Student: The target is peptide methionine sulfoxide reductase MsrB from Leptospira interrogans serogroup Icterohaemorrhagiae serovar Lai.

Target sequence: MNYEVNKSDEDWKKELTPEQYRILRQKGTEMAFTGALYKNQDKGTYVCAACGAVLFSSDTKYESGSGWPSFYQPVKDGVVDKQKDSSHGMERTEILCSKCGGHLGHVFNDGPRPTGLRYCINSASLKFQKE

Starting minibinder: DMRRKVMSVVRYIEENGDKITEEELKELFMILGLNEEQAKEMAKYVKGMSPERIKEYLFDAFLN

Predicted starting complex, target first:
Amino acid sequence: MNYEVNKSDEDWKKELTPEQYRILRQKGTEMAFTGALYKNQDKGTYVCAACGAVLFSSDTKYESGSGWPSFYQPVKDGVVDKQKDSSHGMERTEILCSKCGGHLGHVFNDGPRPTGLRYCINSASLKFQKE
Amino acid sequence: DMRRKVMSVVRYIEENGDKITEEELKELFMILGLNEEQAKEMAKYVKGMSPERIKEYLFDAFLN
Repeated sequence: MNYEVNKSDEDWKKELTPEQYRILRQKGTEMAFTGALYKNQDKGTYVCAACGAVLFSSDTKYESGSGWPSFYQPVKDGVVDKQKDSSHGMERTEILCSKCGGHLGHVFNDGPRPTGLRYCINSASLKFQKE
Repeated sequence: DMRRKVMSVVRYIEENGDKITEEELKELFMILGLNEEQAKEMAKYVKGMSPERIKEYLFDAFLN
């Protein structure tokens, strides 16, 4: 994939914490309920922790109870890419930052109105900018 | 190891079906390393899911 932000693995390792690198670049998943943003209810925006792209807003964040930050839609079309994921014997839709290709999490069809979607996103893939 | 613990929890859930109480689920999840508040929240979240959905969720929660 050709991304607007494109860095070597070594550069990403220097800029990201080990956990951020494992999740954003190696498609890991943070342990449920451990993410710093899971219970965040402040107003603001959620940006990609790697490249700073604005991805989600507190306006669409909701309490899913799943153990990870959940949003029912991104800030606008095109800020995330969707990719089929067959890992672990499951059929899921992976969500990536469209600017840098960083792994964010997955989207599911069990979300609330208005979209019916649940964007299940790793806290470690995001930084929060308080309004 | 954690994989073995997770599979044991899944098997217990499969064997006991919808007779498992939310309190029992909480206790099982504490064995997997969650504190009581986290385990209670997870128990509520998975209540009513099929065993296959719970297995997928627990893999994400503990093994990824």

Tutor: All structures and effects on binding here are predicted, not measured.

Student: Is the interaction likely to be reinforced by changing the binder's E to D at position 56?

Tutor: Yes, it is predicted to be reinforced, and this variant becomes the incumbent, the design that subsequent changes build on. Either acid, on helix 4, rests against target M90, so the contacts don't explain the gain.

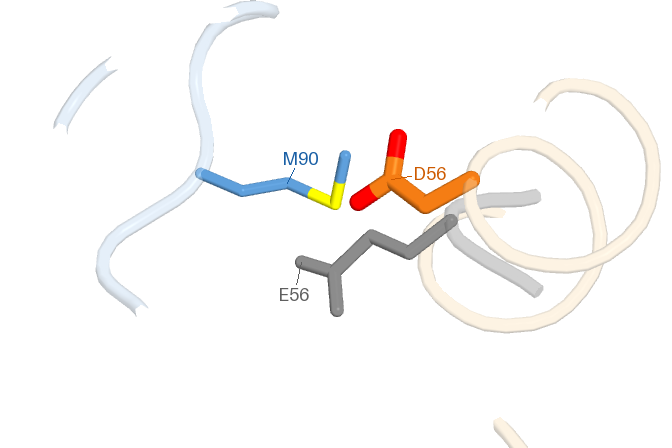
E to D at position 56 beside target M90, with the old side chain gray, the new orange and target residues blue. Each close-up shows one of several predicted models, with close polar atoms joined by dashes; the text counts only contacts that most of the models share.

Student: What happens with M to K at position 2, M to Q at 7, S to P at 50 and D to Q at 56?

Tutor: Predicted binding decreases, so the incumbent stays. Binder Q56 reaches target H88 as well as M90, but binder D60 loses contact with target W68. The other changed residues hardly meet the target, and no single change can be blamed.

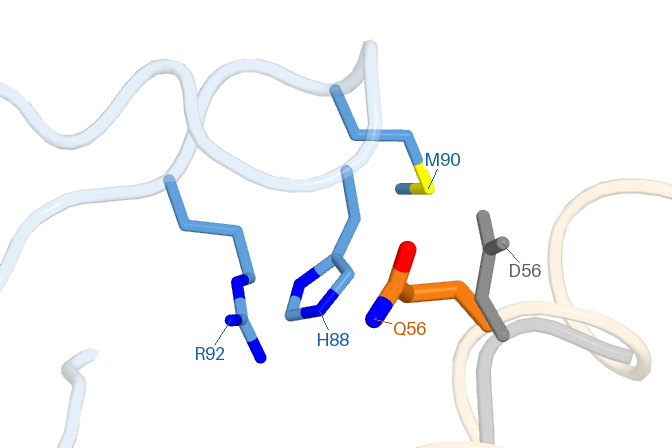
D to Q at position 56, with target H88, M90 and R92.

Student: Is it true that E to I at position 41 leaves binding unaffected?

Tutor: No, computed binding drops sharply. On helix 3, binder E41 lies against target F33, Y38 and G65, hydrogen-bonds to Y38 and forms a salt bridge with K39. Isoleucine can make neither polar interaction, a plausible cause, though this variant yields no reliable structure.

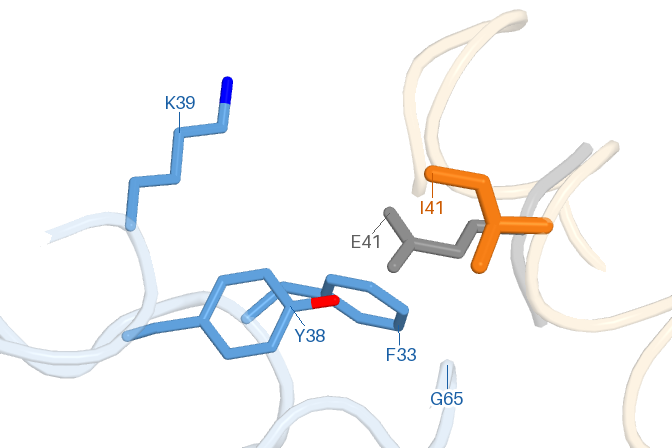
E to I at position 41, with target F33, Y38, K39 and G65.

Student: Is it harmful or helpful to combine I to V at position 13, L to F at 28, M to G at 42 and F to T at 59?

Tutor: Very helpful in the prediction, and all four enter the incumbent. Binder position 42, on helix 3, gives up most of its contact with target F33, while binder Q38 gains a hydrogen bond to that residue's backbone. Binder N64 gains one to target H88. Glycine may let the helix settle differently, but the credit belongs to the group.

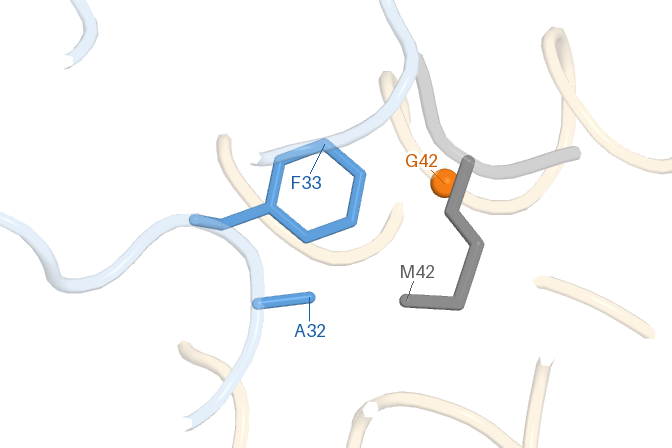
M to G at position 42, with target A32 and F33.

Student: True or false: binding strengthens with K to D at position 19, F to K at 28, G to M at 42 and E to K at 52.

Tutor: False; modelled binding is essentially unchanged, and the incumbent holds. Methionine restores packing against target F33, while binder Q38 loses its hydrogen bond there. Target K39 pairs with binder E37 instead of E41. These gains and losses may cancel.

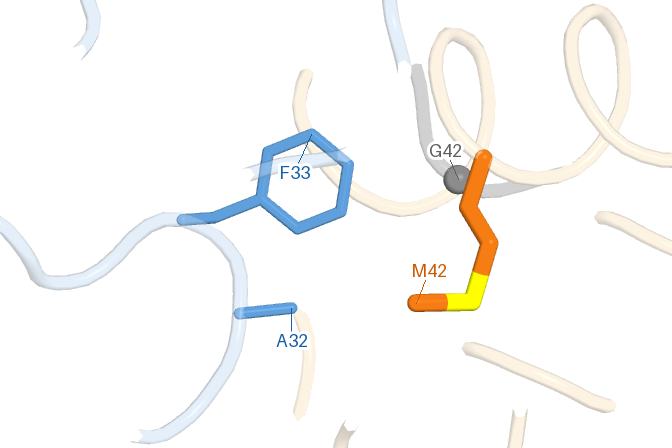
G to M at position 42, with target A32 and F33.

Student: Is the interaction reinforced by E to K at position 15, L to F at 25, E to D at 41 and Y to F at 57?

Tutor: No, it is predicted to be undermined. Binder D41 keeps the salt bridge to target K39 but loses target Y38. Lacking a hydroxyl, binder F57 cannot hydrogen-bond to the backbone of target S66, though it still meets W68. Either loss could matter; positions 15 and 25 make no lasting contact.

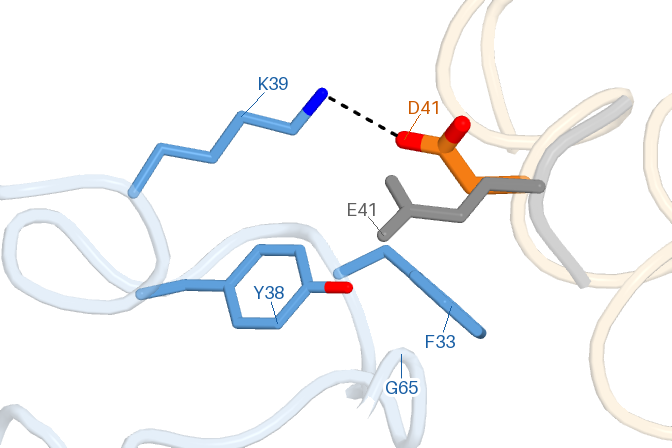
E to D at position 41, with target F33, Y38, K39 and G65.

Student: What does L to A at position 32 do to binding?

Tutor: Predicted binding stays put, and so does the incumbent. Either residue, on helix 2, only grazes target M31, which may explain the tolerance, although binder N64 loses a backbone hydrogen bond with target T29.

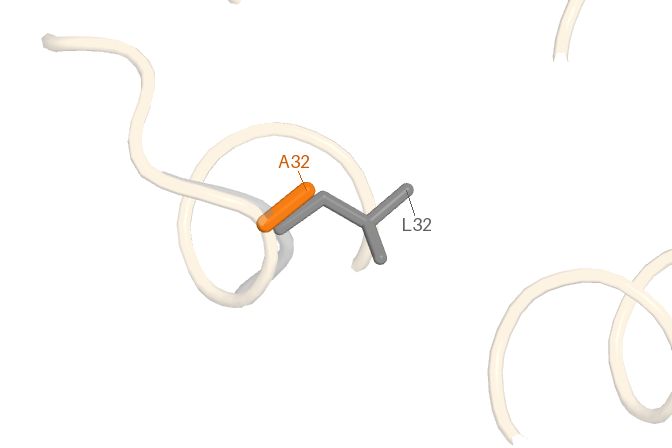
L to A at binder position 32.

Student: Would binding be unaffected by K to Q at position 40, E to D at 41, T to Y at 59 and D to M at 60?

Tutor: No, it is expected to fall steeply. Binder M60 lies against target W68 and F108 but has no charge to pair with R92. Binder D41 keeps only its salt bridge to target K39, losing F33 and Y38. Both acidic sites are disturbed together, so their shares are unclear.

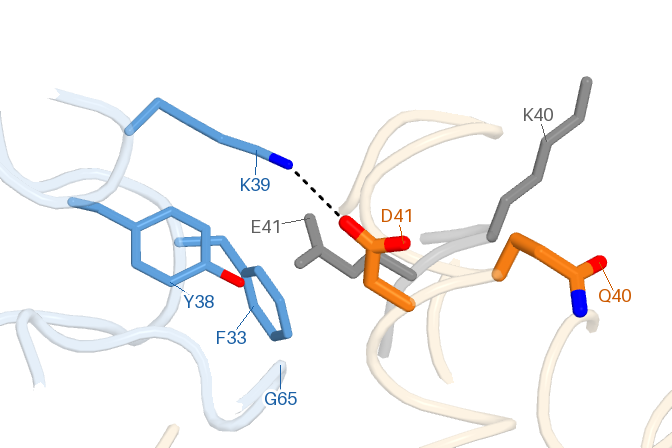
E to D at position 41 and K to Q at 40, with target F33, Y38, K39 and G65.

Student: Is D to E at position 60 harmful or helpful?

Tutor: Slightly helpful, as modelled, and it joins the incumbent. This helix 4 acid keeps its salt bridge to target R92 and now also touches target W68 and T29, hydrogen-bonding to the latter. The extra methylene probably supplies the reach.

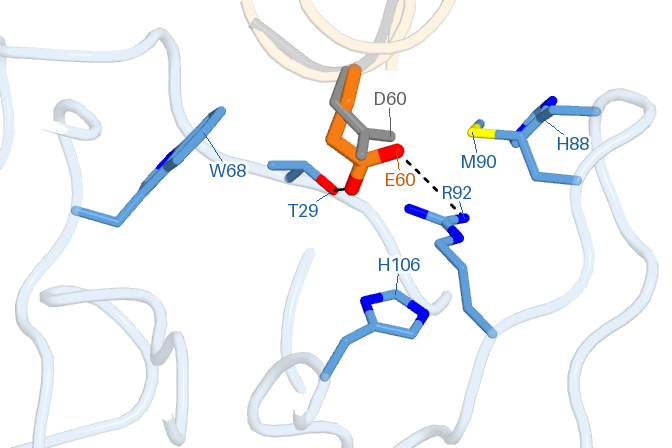
D to E at position 60, with target T29, W68 and R92 among its neighbours.

Student: True or false: E to D at position 41, alone, strengthens binding.

Tutor: False; predicted binding gets much weaker. Aspartate retains target F33 and K39 but loses both packing and hydrogen bonding with Y38, and some helix 4 contacts slip too. Charge alone seems insufficient without glutamate's length.

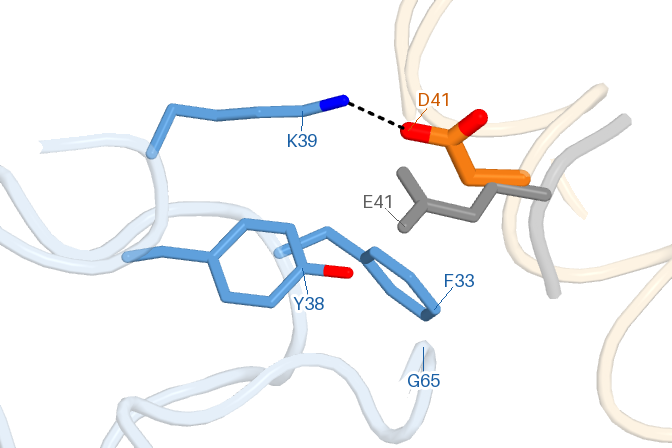
E to D at position 41, with target F33, Y38, K39 and G65.

Student: Is A to I at position 61 likely to reinforce the interaction?

Tutor: No, the prediction has it badly undermined. Binder A61, on helix 4, sits against target W68 and shares a backbone hydrogen bond with target A32. A bulky, branched side chain probably prevents that close approach, but there is no dependable structure to confirm it.

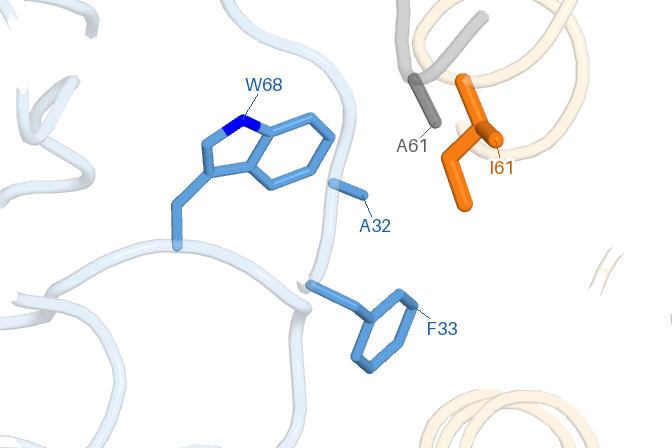
A to I at position 61, with target A32, F33 and W68.

Student: What happens with E to V at position 27, K to Q at 40, G to A at 42 and E to D at 60?

Tutor: Computed binding decreases greatly. The shorter acid at 60 loses target T29. Binder A42 meets target F33, while binder Q38 loses its hydrogen bond there and binder E41 stops packing against target F33 and Y38. Either region could contribute.

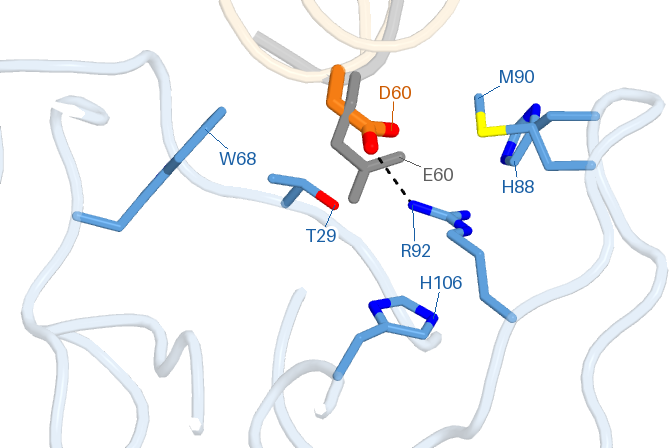
E to D at position 60, with target T29, W68 and R92 among its neighbours.

Student: Is it true that G to A at position 42, by itself, leaves binding unaffected?

Tutor: No, predicted binding drops sharply. Alanine adds contact with target F33, but hydrogen bonds vanish between binder Q38 and target F33, and between binder N64 and target R22. The binder may sit differently. Still, size alone can't explain it, since methionine here is tolerated alongside other changes.

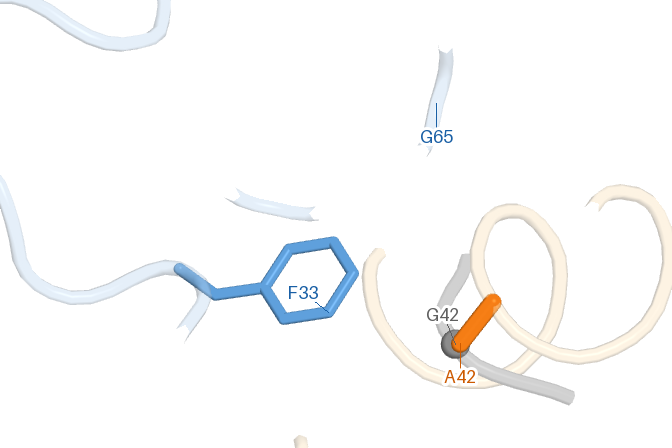
G to A at position 42, with target F33 and G65.

Student: Harmful or helpful: E to K at position 27, K to L at 47, I to T at 54 and T to F at 59?

Tutor: Harmful, by prediction, so the incumbent stands. None of these residues holds a stable contact with the target before or after, leaving the decline unexplained.

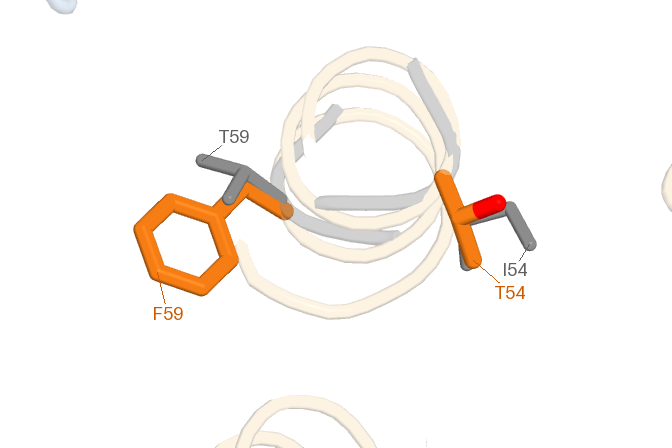
T to F at binder position 59 and I to T at 54.

Student: True or false: D to V at position 56 strengthens binding.

Tutor: False; modelled binding weakens. Valine touches target R92 as well as M90, but binder E60 loses target W68, and binder Q38 and N64 each lose a hydrogen bond. A short acid may suit the surroundings of the positively charged R92 better.

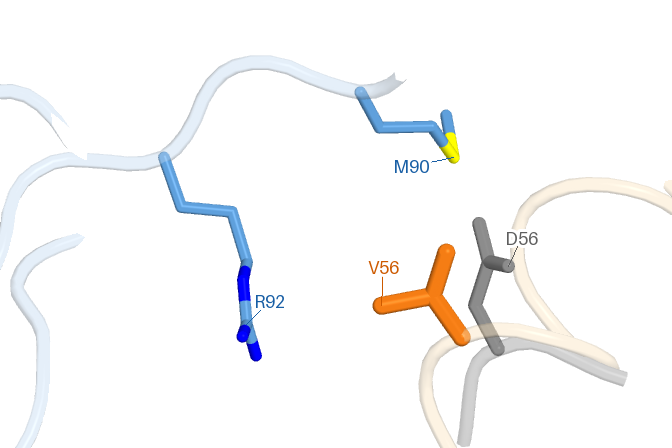
D to V at position 56, with target M90 and R92.

Student: Is the interaction likely to be reinforced by N to S at position 64?

Tutor: No, it is predicted to stay as is, and the incumbent remains. This terminal residue loses target H88 but keeps its backbone hydrogen bonds to target R22 and T29, so its backbone may matter most. Meanwhile, binder E60 trades target T29 and W68 for M90.

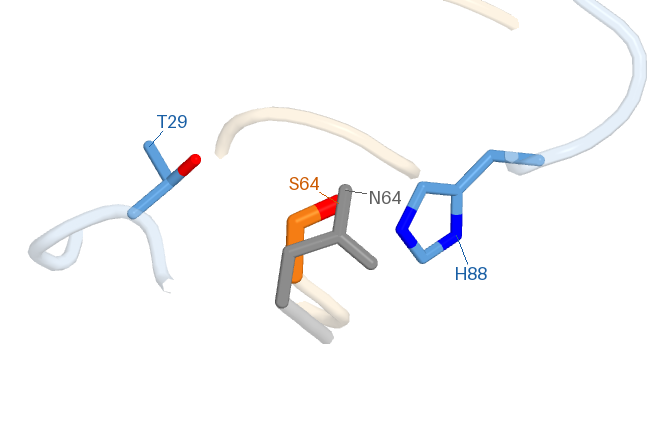
N to S at position 64, with target T29 and H88.

Student: Which design comes out best overall?

Tutor: The incumbent, predicted to bind far better than the start. It carries I to V at position 13, L to F at 28, M to G at 42, E to D at 56, F to T at 59 and D to E at 60.

Its sequence: DMRRKVMSVVRYVEENGDKITEEELKEFFMILGLNEEQAKEGAKYVKGMSPERIKDYLTEAFLN

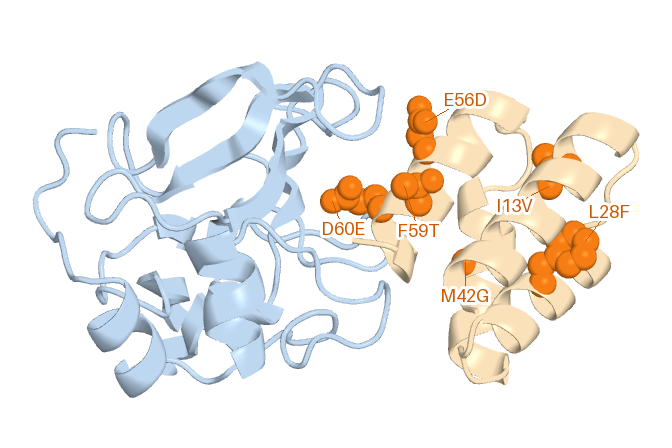
The final complex, target pale blue and binder pale orange, with side chains that differ from the start as orange spheres.

Student: What does this target want from a binder?

Tutor: On binder helix 3, the predictions favor glutamate at 41, reaching target Y38 and K39, and glycine at 42, with Q38 bonding to the backbone of target F33. On helix 4, they favor aspartate at 56 beside target M90, an acid at 60 for target R92, narrowly preferring glutamate, and a small alanine at 61 against target W68. Binder Y57 and the backbone at 64 add hydrogen bonds, though the tyrosine's contribution is never isolated.

They disfavor shortening or removing the acid at 41, alanine at 42, valine at 56 and isoleucine at 61.